# Side-chain swaps in a nanobody against a Nocardioides helix-turn-helix protein

The target was a helix-turn-helix protein from Nocardioides, and the sequence used may represent a single domain of it. The site was a mostly helical surface with short connecting loops, and the binder was a 115-residue nanobody (VHH). Nothing was tested at the bench: all structures and effects on binding were computed.

Target sequence: MDKADHGKRLKAAMASHGVSNEALADAIDVGKKTVYNWRAGHTMPSESDRAKLRDLLGAYDYAGDPVEAAVYRSELSEDRQHVVVGFYLRQLREQRAEEAS

Starting nanobody: QVQLQESGGGLVQPGGSLRLSCAASGSAISDYNVGWYRQPPGKQREWVATISISGNTYYADSVKGRFAISRDNAKNTVYLQMNDLKPEDTAVYYCNANPGFDQSWGQGTQVTVSS

Computed backbone of the complex, before any changes:
């Protein structure tokens, strides 16, 4: 996963959880500029910081699904990208639950 | 699929305490990172506190030192102990294990801090 894709996923997860840049920085004890740079795709968090991010935001940095990746590269606005990905992942989860029963 | 139900809200004077409960059914609460969120009157919902699967805890700066999140696996419940309550803590409080587009929010529990 490159820095740009990670930055988009981090933004999406923060929006879904209602976590501001300041709240996140304070919660995991990093600088506010550090969070800005992660979200902008300029830098990648360390593995120790990613563990804290996953605690707060779930597995936001999972990069395995090609449909999800394609939506994040699309012409859709960030808000609309989040809506489409959320719906897609819910449909997959429901289908997998049906197949398991 | 985990279902979560909030309870424990009420009317309390400034400086008072309340304990909110987030009772889980359908799955073990210990399998989820669980967060508390609140929506003050006329404002957007904001994150308050989270307990991770591993038991790590995280707090918004505005509640650090006053609120404590905990988990009781035997009761399948996550708690938010709220101490030294202030009028700005007035909100509907929600718990949620996976906020997102396809994750619905419950009705929440009203906390009102007023003299």
């Amino acid at each position: 996963m490159d820095k740009a894709d990670h930055g988009k996923r981090l933004k999406a997860a923060m929006a879904s959880h209602g976590v501001s840049n300041e709240a996140l920085a304070d919660a995991i004890d990093v600088g506010k500029k550090t969070v800005y740079n992660w979200r902008a795709g300029h830098t990648m968090p360390s593995e120790s910081d990613r563990a804290k991010l996953r605690d707060l935001l779930g597995a936001y940095d999972y990069a395995g699904d090609p449909v999800e990746a394609a939506v994040y590269r699309s012409e859709l606005s960030e808000d609309r990208q989040h809506v489409v990905v959320g719906f897609y992942l819910r449909q997959l989860r429901e289908q997998r639950a049906e197949e398991a029963s | 699929q985990v279902q979560l139900q909030e309870s424990g809200g009420g009317l309390v004077q400034p400086g008072g305490s309340l304990r909110l409960s987030c009772a889980a059914s359908g799955s073990a609460i210990s399998d989820y990172n669980v967060g508390w969120y609140r929506q003050p009157p006329g404002k957007q919902r904001e994150w308050v506190a989270t307990i991770s699967i591993s038991g790590n805890t995280y707090y918004a700066d505005s509640v650090k030192g006053r609120f404590a999140i905990s988990r009781d696996n035997a009761k399948n419940t996550v708690y938010l102990q709220m101490n030294d309550l202030k009028p700005e803590d007035t909100a509907v409080y929600y718990c949620n294990a996976n906020p997102g587009f396809d994750q619905s929010w419950g009705q929440g529990t009203q906390v009102t801090v007023s003299s």

Residues are numbered sequentially along each chain, not by an antibody scheme. Target residues are labelled as such, and all others belong to the binder.

In the starting model, Y58, T50 and framework W47 gathered around target L56, while N33, N56 and Y58 hydrogen-bonded to target D55. Y37 lay against target H17, and CDR3 reached toward target G86, R90 and R93. Each variant was made from the running best and compared with it.

## T50F + F101I + D102N

T50 in CDR2 rested on target L56. In CDR3, F101 lay against target G86, and D102 made a salt bridge with target R93 and a hydrogen bond to the backbone of target R90. The predicted effect was strongly negative. The variant could not be placed with confidence. A ring at position 50 may have crowded target L56, but the swaps were not separated.

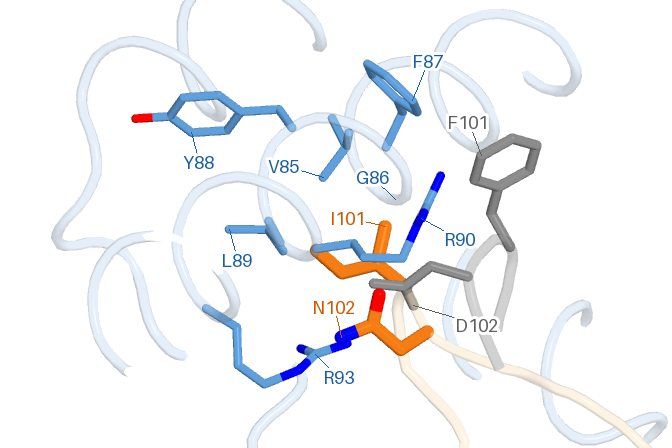
F101I + D102N, overlaid on the earlier pose near target G86, R90 and R93, with old side chains gray, new ones orange and target residues blue. These views use one predicted model apiece and draw its polar contacts as dashes; a bond that most other predictions lack is treated as absent in the text.

## S52F + F101L + D102T

The small CDR2 residue S52 sat against target D55, and F101 and D102 had their starting contacts with target G86, R90 and R93. The calculation heavily disfavored this combination and gave no reliable pose. Phenylalanine may be too bulky beside target D55, although the CDR3 swaps could also have contributed.

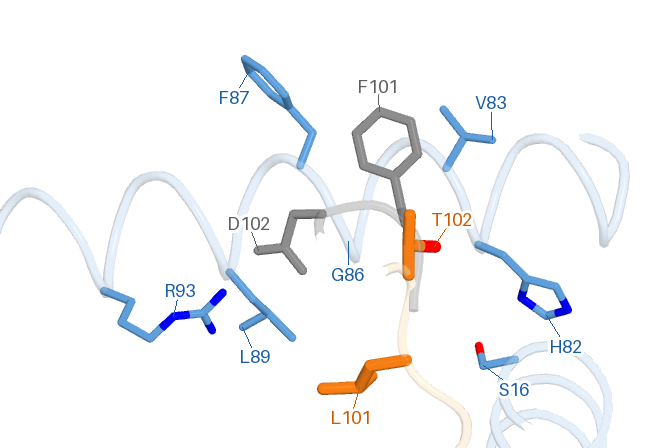
F101L + D102T, overlaid on the earlier pose near target G86, L89 and R93.

## A28S + P99L + F101I

A28 in CDR1 had no stable contact, P99 in CDR3 touched target H17, and F101 touched target G86. The predicted effect was about neutral, and the starting design was kept. In a shifted pose, S28 stayed unengaged, L99 grazed target R93, and I101 grazed target Y72 and V85. Q103 gained a hydrogen bond to target S16 and packing against target H17, while W47 lost its backbone hydrogen bond to target G18. Gains and losses may have cancelled.

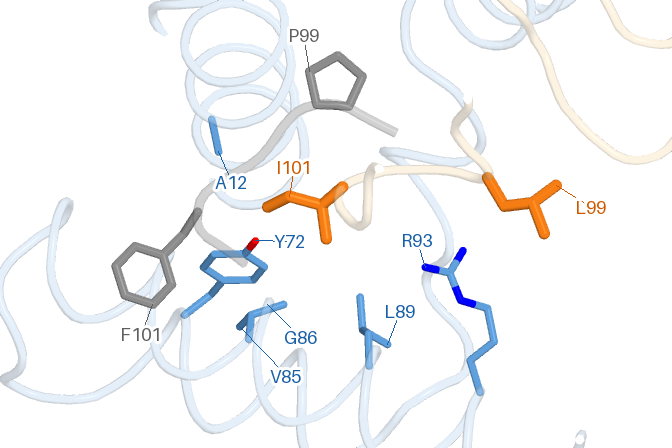
P99L + F101I near target Y72, V85 and R93, with the old binder overlaid on the new pose.

## A28I

This swap enlarged A28, a CDR1 residue with no lasting hold on the target. It was expected to hurt binding, and the resulting pose was uncertain. The contacts offer no explanation.

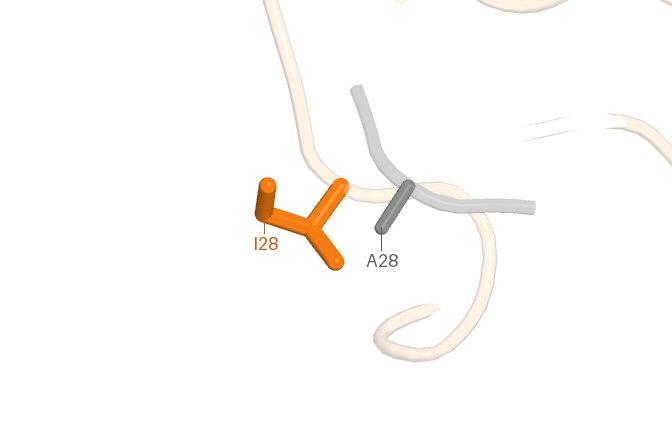
A28I, with no target residue close enough to draw.

## N98F

N98 in CDR3 had no consistent contact with the target. The calculation favored phenylalanine here, and the variant became the running best. The ring packed against target H17, L56, L57 and G58, while N33 stopped packing on target D55 and P99 left target H17. Covering this largely nonpolar patch probably outweighed both losses.

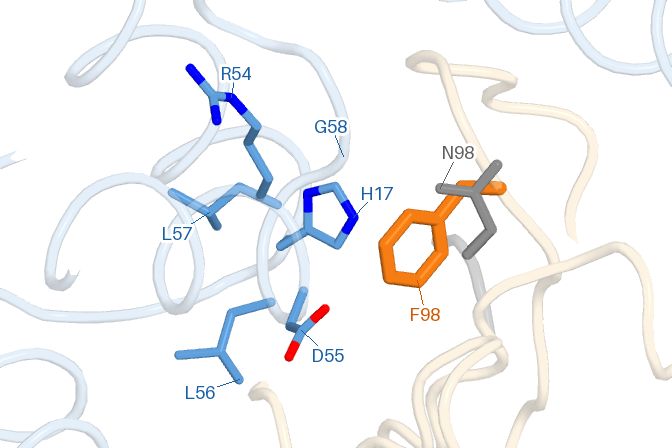
N98F beside target H17, L56, L57 and G58.

## F98V

Valine replaced the ring that lay across target H17, L56, L57 and G58. The predicted effect was large and negative, with no dependable pose. Valine is probably too short to span the patch. Since the original asparagine had allowed a pose, branching next to the backbone may also have disturbed the loop.

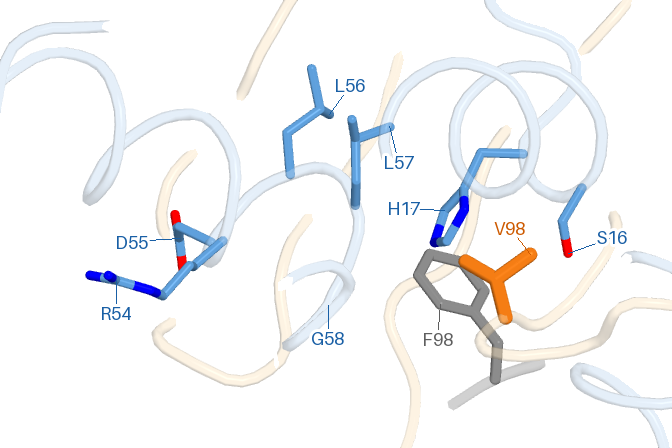
F98V near target H17, L56, L57 and G58.

## Y32N + S52Y + F98S

Y32 in CDR1 brushed target R93, S52 abutted target D55, and F98 covered the patch around target L56. Together the swaps were expected to hurt considerably. No convincing pose emerged. Removing the ring at 98 and adding bulk at 52 were both plausible causes.

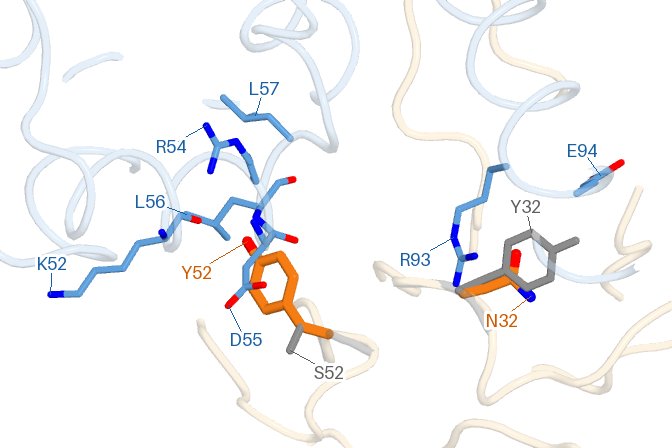
Y32N + S52Y, overlaid on the earlier pose near target D55, L56 and R93.

## D31N

D31 in CDR1, which had no regular partner on the target, was exchanged for its neutral amide. Predicted binding was essentially unchanged, and the swap was not carried forward. N31 also stayed unengaged, suggesting that the charge here mattered little.

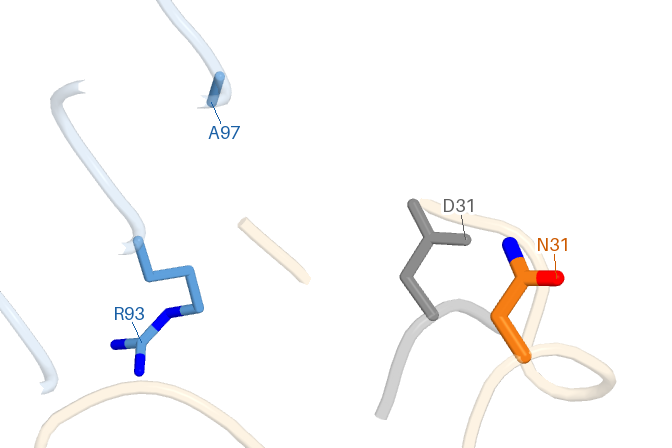
D31N with target R93 and A97.

## S52I

Here S52, next to target D55, was changed alone. The calculation strongly disfavored isoleucine and could not settle on a pose. As with the phenylalanine and tyrosine variants, a larger, less polar side chain probably fitted badly against an aspartate held by nearby hydrogen bonds.

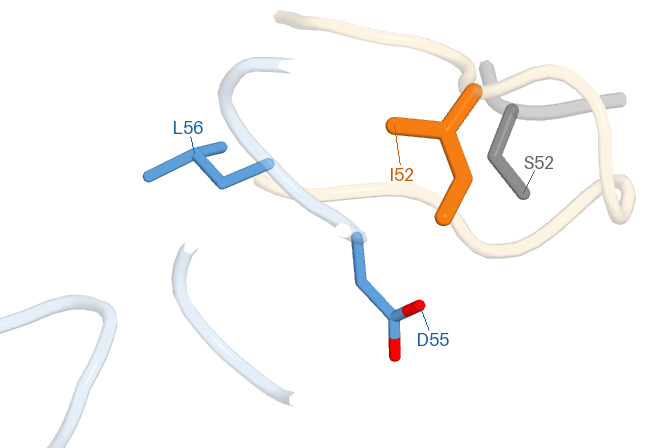
S52I beside target D55 and L56.

## F98Y + G100R + F101I

All these swaps lay in CDR3, where F98 covered target H17, L56, L57 and G58, G100 skimmed target R90, and F101 now had no stable contact. The predicted effect was negative. Y98 kept the ring's packing and added hydrogen bonds to the backbone of target D55 and L56, but neither R100 nor I101 found a partner. The pose shifted, and D102 no longer packed against target R90. The new hydrogen bonds apparently did not offset the other changes.

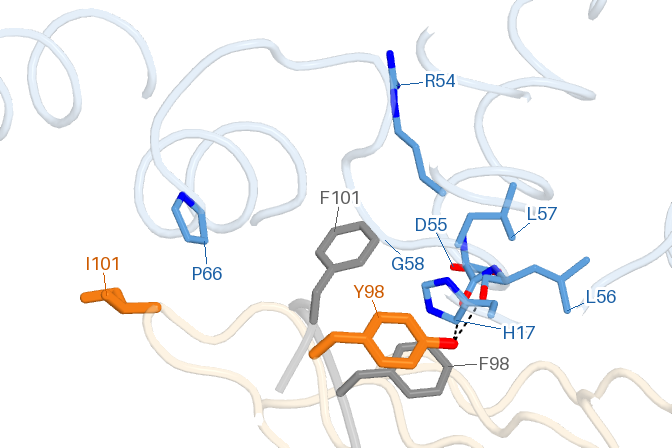
F98Y + F101I with target H17, D55, L56, L57 and G58.

## A97I

A97, just before F98 in CDR3, did not engage the target. Isoleucine was expected to hurt binding markedly. It made no steady contact either, and D102 lost its packing against target R90. That seems too little to explain the result, and the larger side chain may have altered the base of the loop.

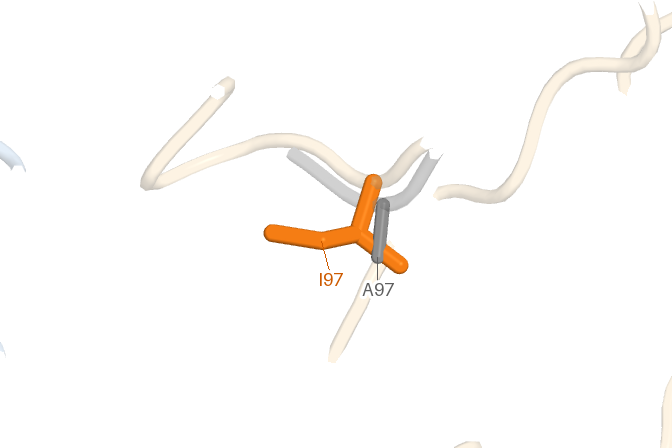
A97I, with the old binder overlaid on the new pose and no target residue within drawing range.

## Y32K + Y59L + G100K

Each original residue made only a glancing contact: Y32 with target R93, Y59 in CDR2 with target A27, and G100 with target R90. The set was disfavored by the calculation. The binder took a different pose, in which K32 and L59 were unengaged and the backbone of K100 hydrogen-bonded to that of target H17. The rearrangement could not be traced to one swap.

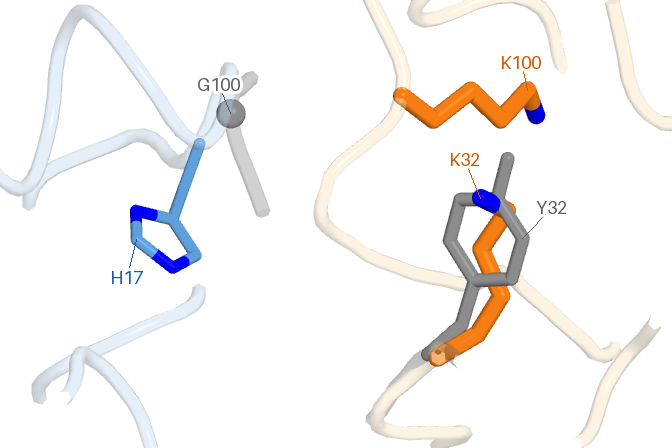
Y32K + G100K with target H17, the old binder overlaid on the new pose.

## I53S + G100V + D102V

I53 in CDR2 had no steady contact, G100 lightly touched target R90, and D102 now packed against that arginine and formed a salt bridge with it. The predicted effect was strongly positive, and this variant became the running best. V100 packed against target L89, and the backbone of P99 gained a hydrogen bond to that of target A59. S53 and V102 were unengaged. Nonpolar contact and a better-seated CDR3 may have outweighed the lost salt bridge, but no swap could be credited individually.

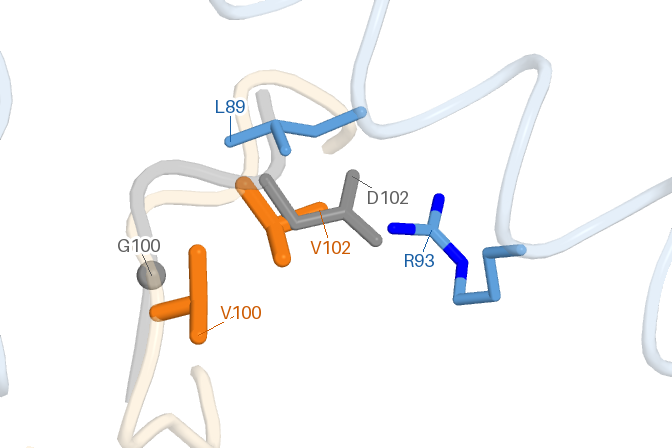
G100V + D102V near target L89 and R93, with the old binder overlaid on the new pose.

## Y58K

Y58 in CDR2 packed against target I28, K52, D55 and L56 and hydrogen-bonded to target D55. Lysine was expected to hurt severely, and the model found no trustworthy pose. Although lysine could in principle pair with the aspartate, it probably could not replace the ring's broad packing.

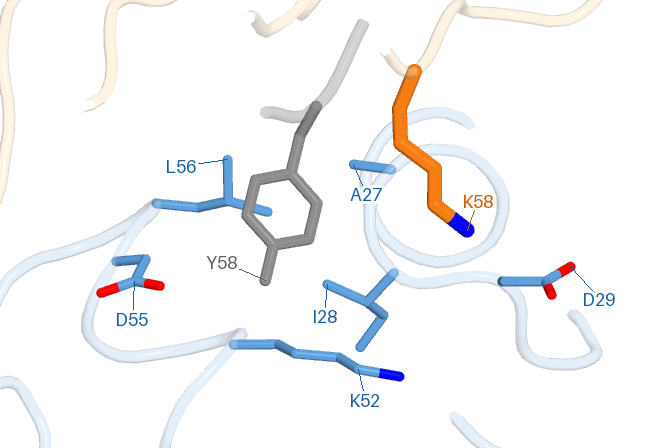
Y58K among target I28, K52, D55 and L56.

## N33S

N33 in CDR1 hydrogen-bonded to the backbone of target R54 and D55. Shortening it to serine had a negative predicted effect. S33 only grazed target D55, and the bond between P99 and target A59 also disappeared. Serine likely could not reach the backbone groups that the amide had engaged.

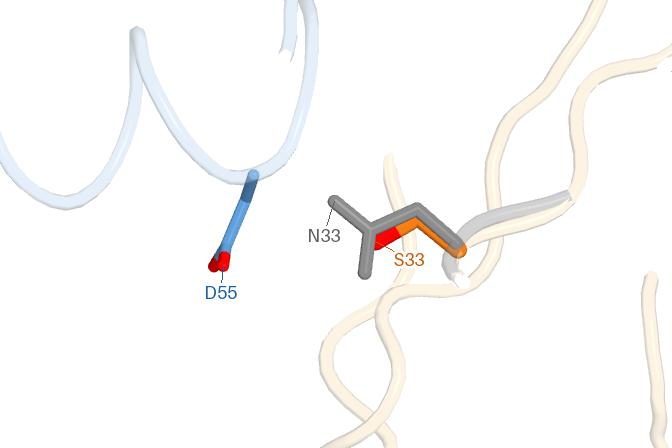
N33S near target D55, with the old binder overlaid on the new pose.

## Y32R

By this stage Y32 had no persistent contact with the target. The calculation disfavored arginine in its place. R32 found no partner, and F101 lost the packing it had against target H82. The tyrosine may have supported CDR3 indirectly, though the contacts do not establish this.

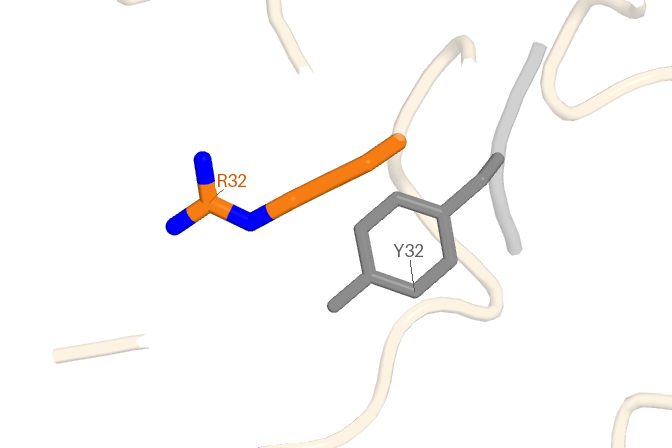
Y32R, with no target residue near enough to show.

## F98Y

This single swap added a hydroxyl to the ring lying on target H17, L56, L57 and G58. It was expected to hurt greatly. Y98 retained that packing and again hydrogen-bonded to the backbone of target D55 and L56, while F101 lost contact with target H82. Accommodating the hydroxyl may have cost more, in lost solvation or loop strain, than its bonds returned.

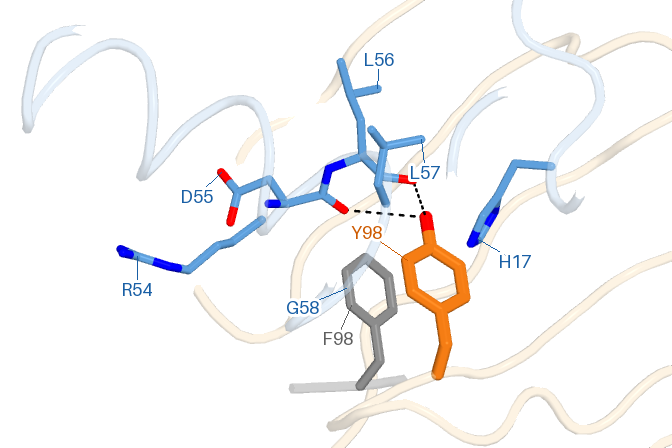
F98Y with target H17, D55, L56, L57 and G58.

## Y58D

Aspartate replaced the tyrosine that spanned target I28, K52, D55 and L56 and bonded to target D55. The predicted effect was sharply negative, and the binder's placement became unreliable. Repulsion from target D55 was possible, but the similar result with lysine pointed to loss of the ring as the shared cause.

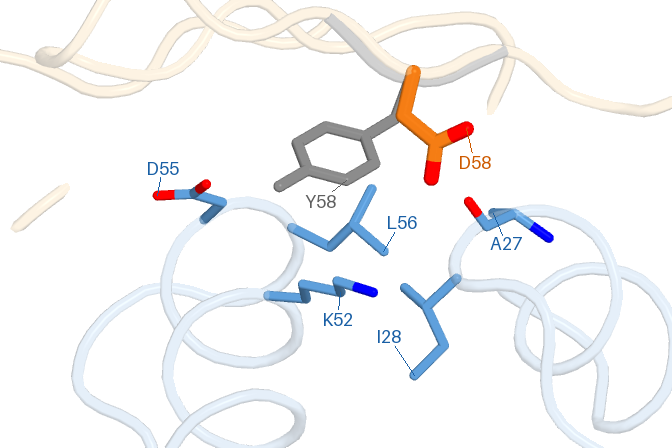
Y58D, overlaid on the earlier pose near target I28, K52, D55 and L56.

## F98L

The ring of F98, against target H17, L56, L57 and G58, was exchanged for an aliphatic side chain. Leucine was disfavored by the calculation. It touched the same residues except target G58, and the pose shifted. V100 gained packing on target H17 and a backbone hydrogen bond with target S16, and F101 reached target L89. However, Y37 lost its hydrogen bond to target H17, Y58 left target I28, and P99 lost its bond to target A59. Leucine probably filled the patch less completely.

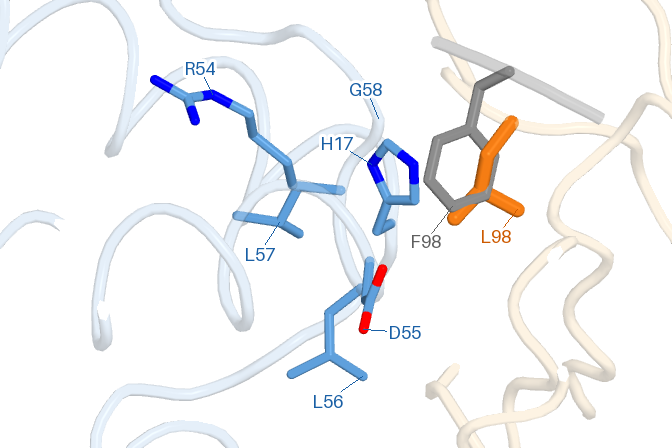
F98L beside target H17, L56, L57 and G58.

## The resulting design

The overall best design carried I53S + N98F + G100V + D102V. The calculation favored it over the start by a wide margin, and its interface was modelled with confidence.

Final sequence: QVQLQESGGGLVQPGGSLRLSCAASGSAISDYNVGWYRQPPGKQREWVATISSSGNTYYADSVKGRFAISRDNAKNTVYLQMNDLKPEDTAVYYCNAFPVFVQSWGQGTQVTVSS

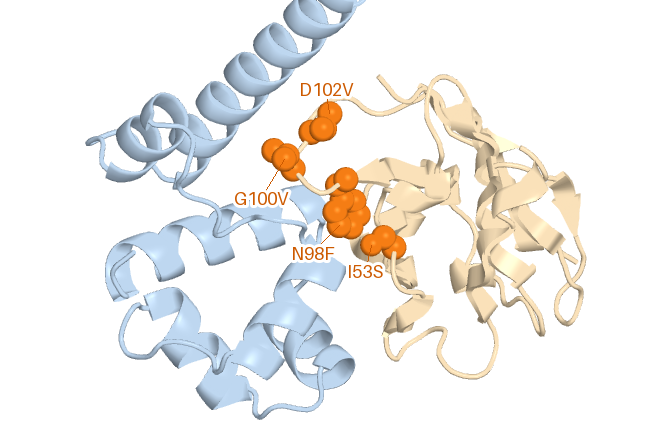
The final complex, with the target pale blue, the binder pale orange and side chains differing from the start as orange spheres.

## What the predictions favor at this site

The predictions favored a binder built around target D55 and L56. Y58 supplied both aromatic packing and a hydrogen bond, and neither charged replacement substituted for it. Position 98 did best with phenylalanine across target H17, L56, L57 and G58, ahead of leucine, valine and tyrosine. N33 appeared to need its amide to reach the target backbone, and position 52 was best left a small serine. T50 was changed only in combination, so the case for keeping it small was weaker.

In CDR3, the best design placed V100 on target L89, F101 on target H82 and G86, and the P99 backbone against target A59, with no salt bridge from position 102. Y37, W47 and N56 also contributed contacts but were never varied, nor was D61, which remained close to the like charge of target D26.

The calculations argued against bulk at 52, a hydroxyl on the ring at 98, and a charge in place of Y58. They also disfavored isoleucine at 28 or 97 and arginine at 32, even though those positions had no steady contact with the target.